How does a small helical protein grip a surface where acidic, basic and oily side chains lie side by side? Covering a charge costs it water, and a side chain that suits one neighbor may repel the next. That is the problem posed by our target, a Nudix hydrolase-like protein from rosids. All structures and binding effects here are computed predictions, not experimental findings.

Here is the target: MTTMVSQESVVASVSRTGRDLQRYRKGRRQVVGCIPYRYIIGDQTSLGANEELEVLVITSKKGKRMLFPKGGWEMDESKKEAALRETIEEAGVRGIVEGKLGKWRFKGKNYGYEGYMFPLLVQEQFEIWPEQSVRQRTWMNVSEAREVCQQRWMKEALERLVDRLKGHKLDDVKELVVVGSVQCTGDANSD

And here is the starting minibinder: MYSREEADRIMLALIEIYGEGPRAQELLEIYRRRDYEGFERFLERRIGEKMAEELREEPRERR

We compare each candidate with the baseline, the best design so far. Mutations arrive together, so explanations for any one of them are inferences.

We begin with Y18D/P22D/R63E, which is likely detrimental to binding relative to the baseline. In binder helix 1, Tyr18 lies against target Arg85 and hydrogen-bonds to Glu89. Aspartate loses both and sits near target Glu77, where repulsion is plausible. In helix 2, Asp22 gives up proline's contact with target Thr17. The binder shifts, and a salt bridge from its terminal Glu63 to target Arg152 apparently cannot compensate.

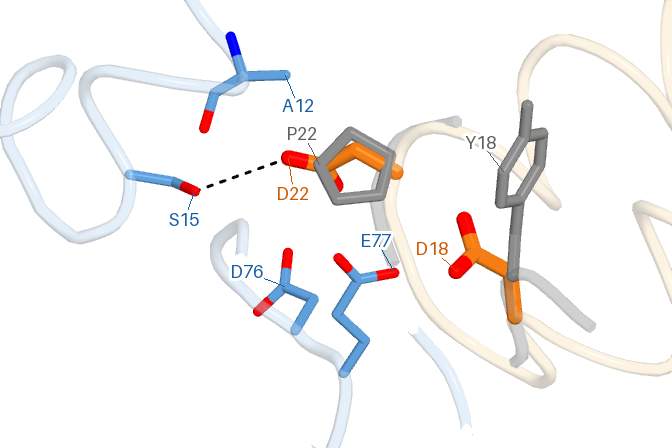
P22D and Y18D near target Ser15, Asp76 and Glu77, with the old binder overlaid on the new pose, old side chains gray, new ones orange and target residues blue. Dashes in these pictures mark polar contacts in a single prediction; the text follows the consensus of the predictions, so the two can differ.

For this binder, A7W/E57M/E61Y is predicted to hinder binding. Trp7 in helix 1 gains packing against target Ile128, while Tyr61 in helix 3 finds no steady partner. Met57 still touches target Tyr113, but the backbone hydrogen bond to it disappears as the binder moves. Extra hydrophobic contact seems a poor exchange here.

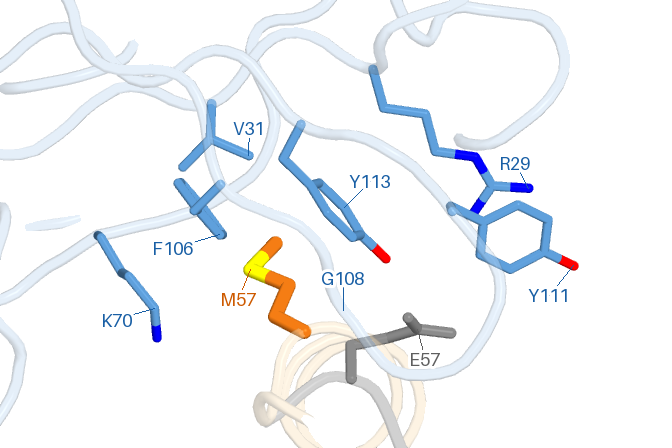
E57M among target Val31, Lys70 and Tyr113.

Spanning helix 1, helix 3 and the tail, L14R/K50R/R63M is expected to weaken binding greatly. In the baseline, Leu14 rests on target Pro130 and Lys50 pairs with a cluster of target glutamates. Putting charge at a hydrophobic contact could be costly, but the candidate cannot be placed reliably, so we have no new contacts to judge by.

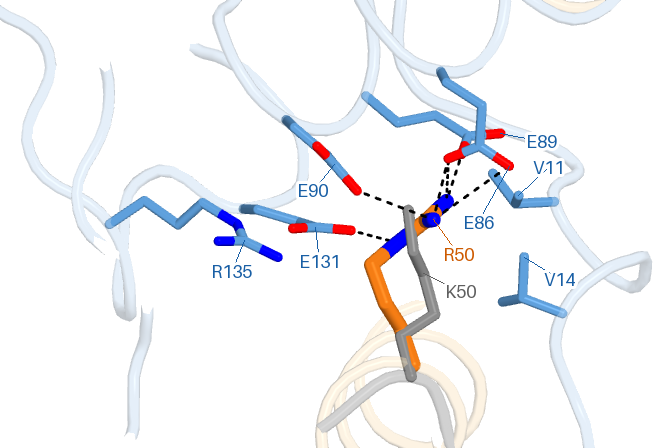
K50R with target Glu86, Glu89, Glu90 and Glu131.

R9F/E57S/R62M is likely very detrimental to binding. Phe9 in helix 1 settles against target Phe126, but binder Ile10 and Ala13 lose that ring as the pose changes. In helix 3, Ser57 keeps target Tyr113 but loses Tyr111, and Met62 reaches target Gln151. The new packing may come at the expense of better packing.

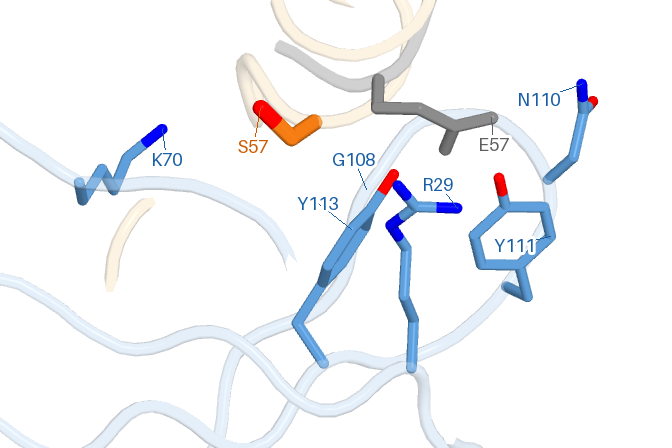
E57S beside target Arg29, Tyr111 and Tyr113.

L14I/L43V/E54Y hinders predicted binding. Ile14 in helix 1 and Val43 in helix 3 both retain contact with target Pro130. The sharper change is at binder position 54, where glutamate forms salt bridges with target Lys61 and Arg135, while tyrosine only grazes Lys61. Losing those charge pairs is a plausible cost.

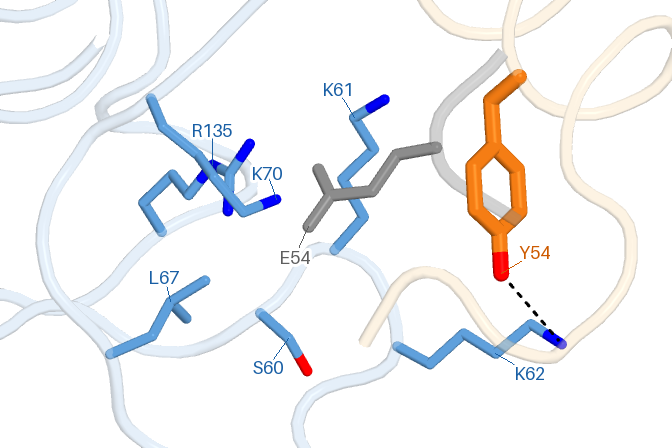
E54Y near target Lys61 and Arg135.

In helices 2 and 3, P22W/M51Q/R60Y leaves computed binding about as it is. Gln51 lies against target Lys61 as methionine does. Trp22 loses target Thr17, and Tyr60 loses a backbone hydrogen bond to target Lys107. Those contacts may be dispensable, or offset by binder Leu14 reaching target Ile88. We still keep the starting design.

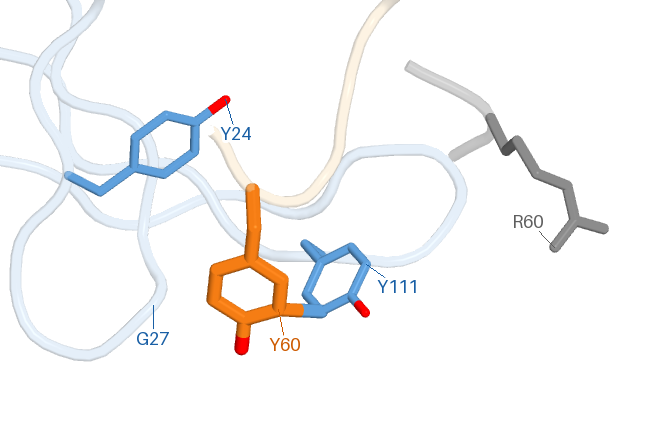
R60Y with target Tyr24, Gly27 and Tyr111, the old binder overlaid on the new pose.

I10L/E54R/P59R is likely beneficial for binding. Leu10 keeps the target's hydrophobic patch of Phe126, Ile128, Trp129 and Pro130. Helix 1 resettles, bringing Leu14 onto target Ile88, and Ala13 and Ile17 onto target Arg94. That broader packing may explain the gain, since the helix 3 contacts do not: Arg54 trades salt bridges for a like charge, target Arg65, and Arg59 loses target Phe106. This candidate becomes the baseline.

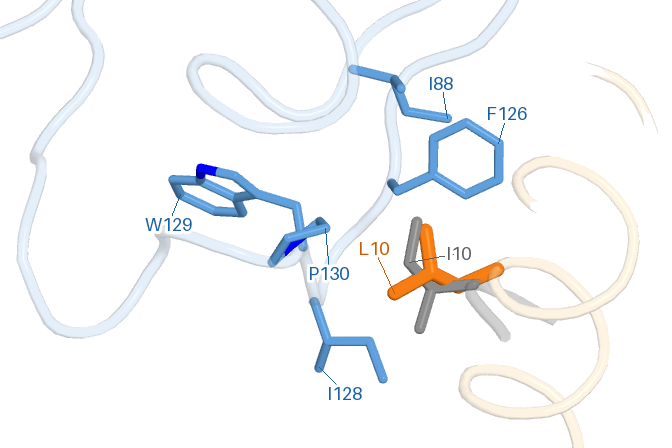
I10L with target Ile88, Phe126, Ile128, Trp129 and Pro130.

For this new baseline, R23K/E53D/E57R is predicted to hinder binding. Lys23 in helix 2 loses arginine's salt bridge to target Glu74. In helix 3, Glu53 and Glu57 both pair with target Arg29 beforehand. The shorter Asp53 makes no lasting contact, and Arg57 puts positive charge beside that arginine, suggesting a poorer electrostatic match.

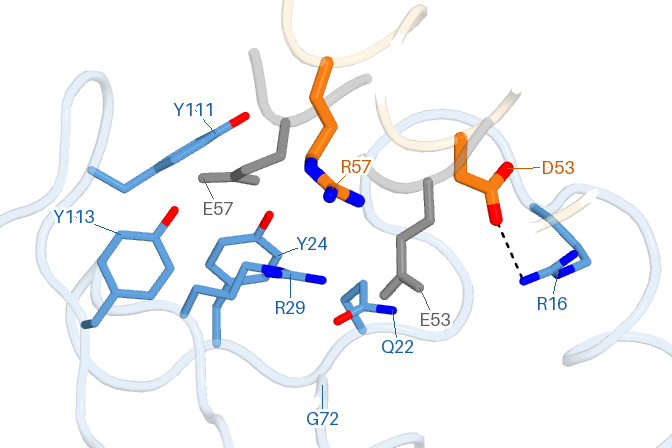
E57R and E53D near target Gln22, Arg29 and Tyr113.

In helices 1 and 3, R9K/L10I/K50E sharply weakens modelled binding. Lys9 loses the salt bridge to target Glu124, while Ile10 keeps leucine's partners. Binder Lys50 bridges target Glu86, Glu89, Glu90 and Glu131, and reversing its charge removes that network, probably the main cost. Glu50 pairs with target Lys61 instead, and helix 1 loses its recently gained packing.

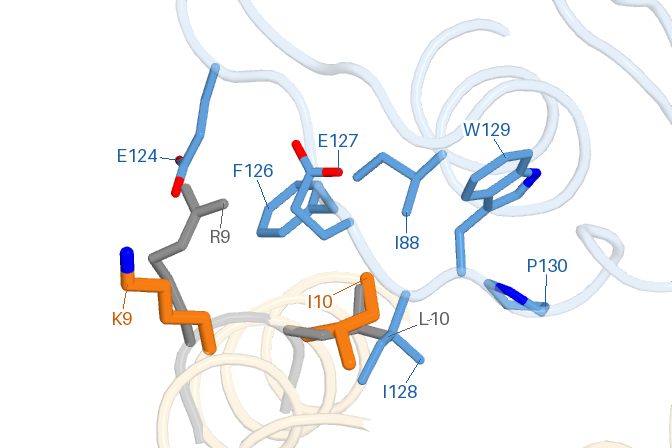
L10I and R9K beside target Glu124, Phe126 and Ile128.

L28R/I47L/K50R is likely beneficial relative to the baseline. In helix 3, Arg50 keeps lysine's salt bridges and adds packing against target Glu89 and Glu131; its broad guanidinium group may suit the clustered acids. Leu47 exchanges target Pro130 for Val134, and binder Arg54 now pairs with target Glu90 and Glu131. Arg28 in helix 2 has no steady target partner. We carry all three forward. K50R also appears in L14R/K50R/R63M, so that setback probably reflects its companions or the older baseline.

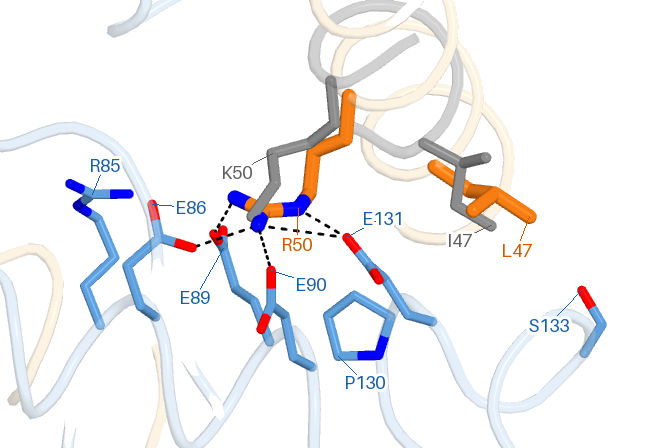
K50R and I47L with target Glu86, Glu89, Glu90 and Glu131.

R9Y/F39V/R60G is expected to hinder binding severely. Tyr9 hydrogen-bonds to target Glu124 but lacks arginine's salt bridge there and its bond to the Gln125 backbone. In helix 3, position 39 has little target contact either way, while Gly60 gives up packing on target Tyr111. Glycine may also loosen the helix, which would fit binder Glu61 losing hydrogen bonds to target Lys109 and Asn110.

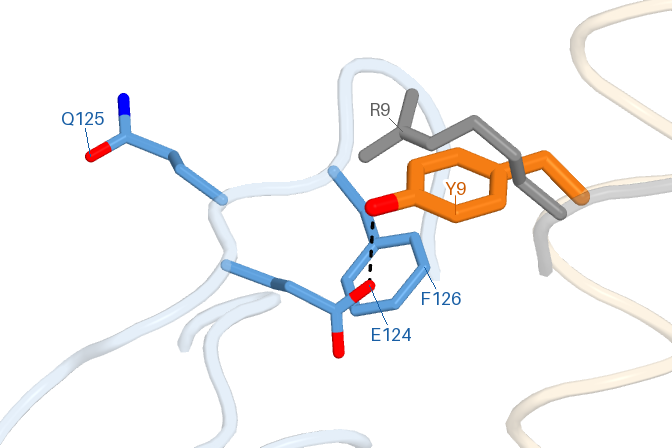
R9Y beside target Glu124, Gln125 and Phe126.

Across helices 1 and 3, L14F/L47H/E53F greatly weakens predicted binding. The bulkier Phe14 spreads from target Ile88 onto Arg85 and Glu89. His47 leaves target Glu131 and Val134 to hydrogen-bond with Glu89, and Phe53 finds no partner. The rings may push the binder out of register, since its Leu10 loses target Ile128 and its Ile17 loses target Arg94.

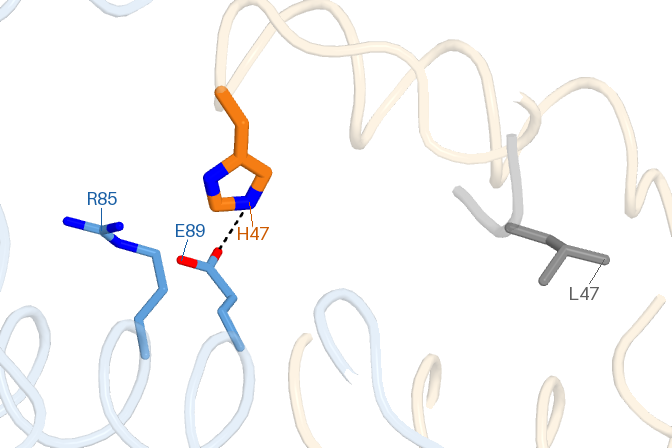
L47H near target Arg85 and Glu89, the old binder overlaid on the new pose.

E53R/E58Y/E61R, all in helix 3, is likely detrimental to binding. Binder Glu53 and Glu58 only brush the target, which points us toward Glu61. It hydrogen-bonds to target Tyr113 and the backbone of Lys109 and Asn110, whereas Arg61 merely leans on Lys109. This target loop seems to prefer a hydrogen-bond acceptor.

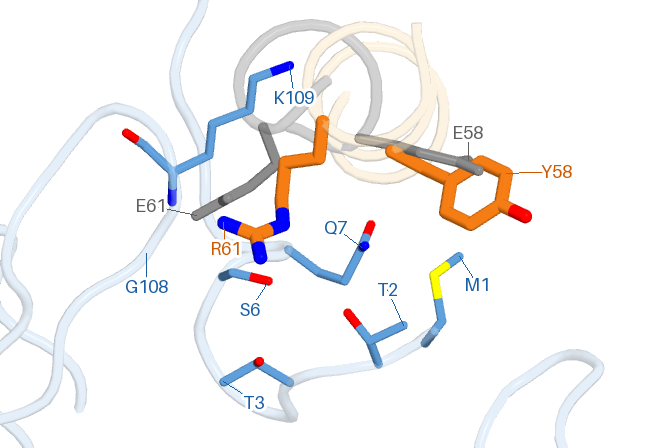
E61R and E58Y with target Gly108 and Lys109, the old binder overlaid on the new pose.

In helices 1 and 3, A13E/R50S/M51F is expected to weaken binding greatly. No reliable bound structure emerges, so we reason from the baseline. Serine cannot replace Arg50's salt bridges, glutamate may crowd Ala13's place against target Arg94 and Phe126, and phenylalanine may fit target Lys61 and Val134 less well than flexible Met51.

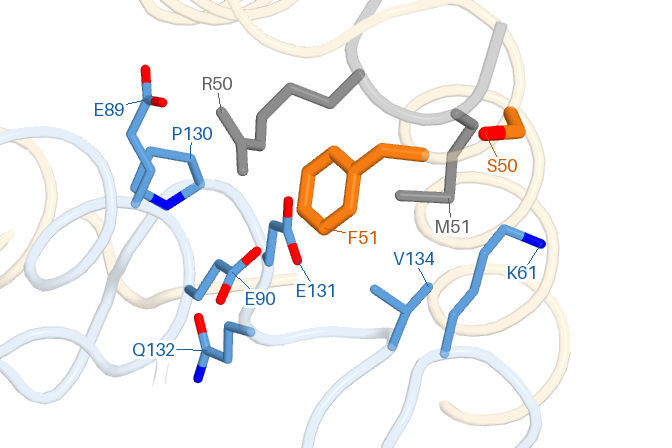
R50S and M51F laid onto the earlier pose, near target Lys61, Glu89, Glu131 and Val134.

Y18Q/R46F/E57Q is likely very detrimental to binding. Gln18 preserves the hydrogen bond to target Glu89 but loses the ring's packing. In helix 3, Phe46 touches that same glutamate without arginine's salt bridge, and Gln57 loses both the salt bridge to target Arg29 and the hydrogen bond to Tyr113. The pose moves, suggesting that these contacts together help position the binder.

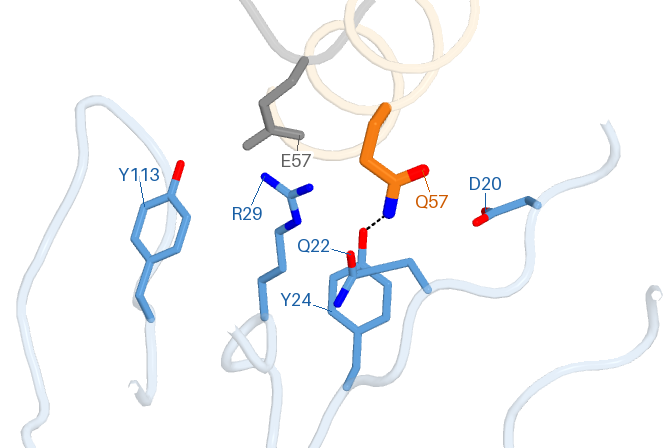
E57Q near target Arg29 and Tyr113.

Our best design therefore carries I10L/L28R/I47L/K50R/E54R/P59R. It has a confidently modelled interface and is predicted to bind far better than the start.

Its sequence is: MYSREEADRLMLALIEIYGEGPRAQELREIYRRRDYEGFERFLERRLGERMAERLREERRERR

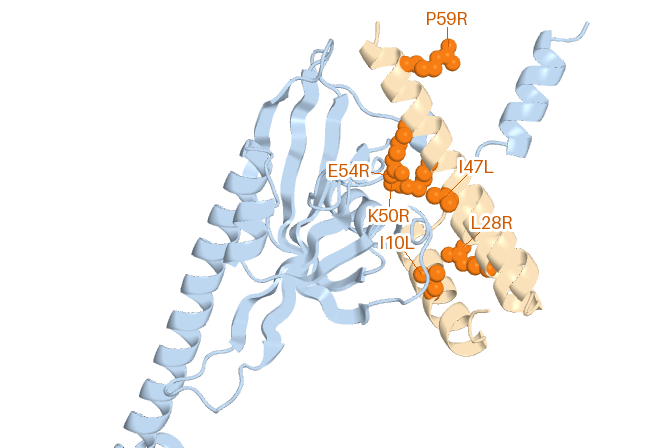
The whole final complex, with the target pale blue, the binder pale orange and side chains that differ from the start as orange spheres.

So what does this target want? Along binder helix 1, the predictions favor compact hydrophobic side chains, Leu10, Ala13, Leu14 and Ile17, over the patch around target Ile88 and Phe126. Flanking them, Arg9 pairs with target Glu124, and Tyr18 supplies both a ring and a hydrogen bond at target Glu89.

Along helix 3, they favor positive charge at positions 46, 50 and 54, facing the target's glutamates, with aliphatic packing at 47. Farther on, the preference reverses: Glu57 meets target Arg29, and Glu61 accepts hydrogen bonds from the target loop. Although no mutation is tested alone, the predictions argue against neutralizing or reversing these charges, and against adding aromatic bulk that displaces existing packing.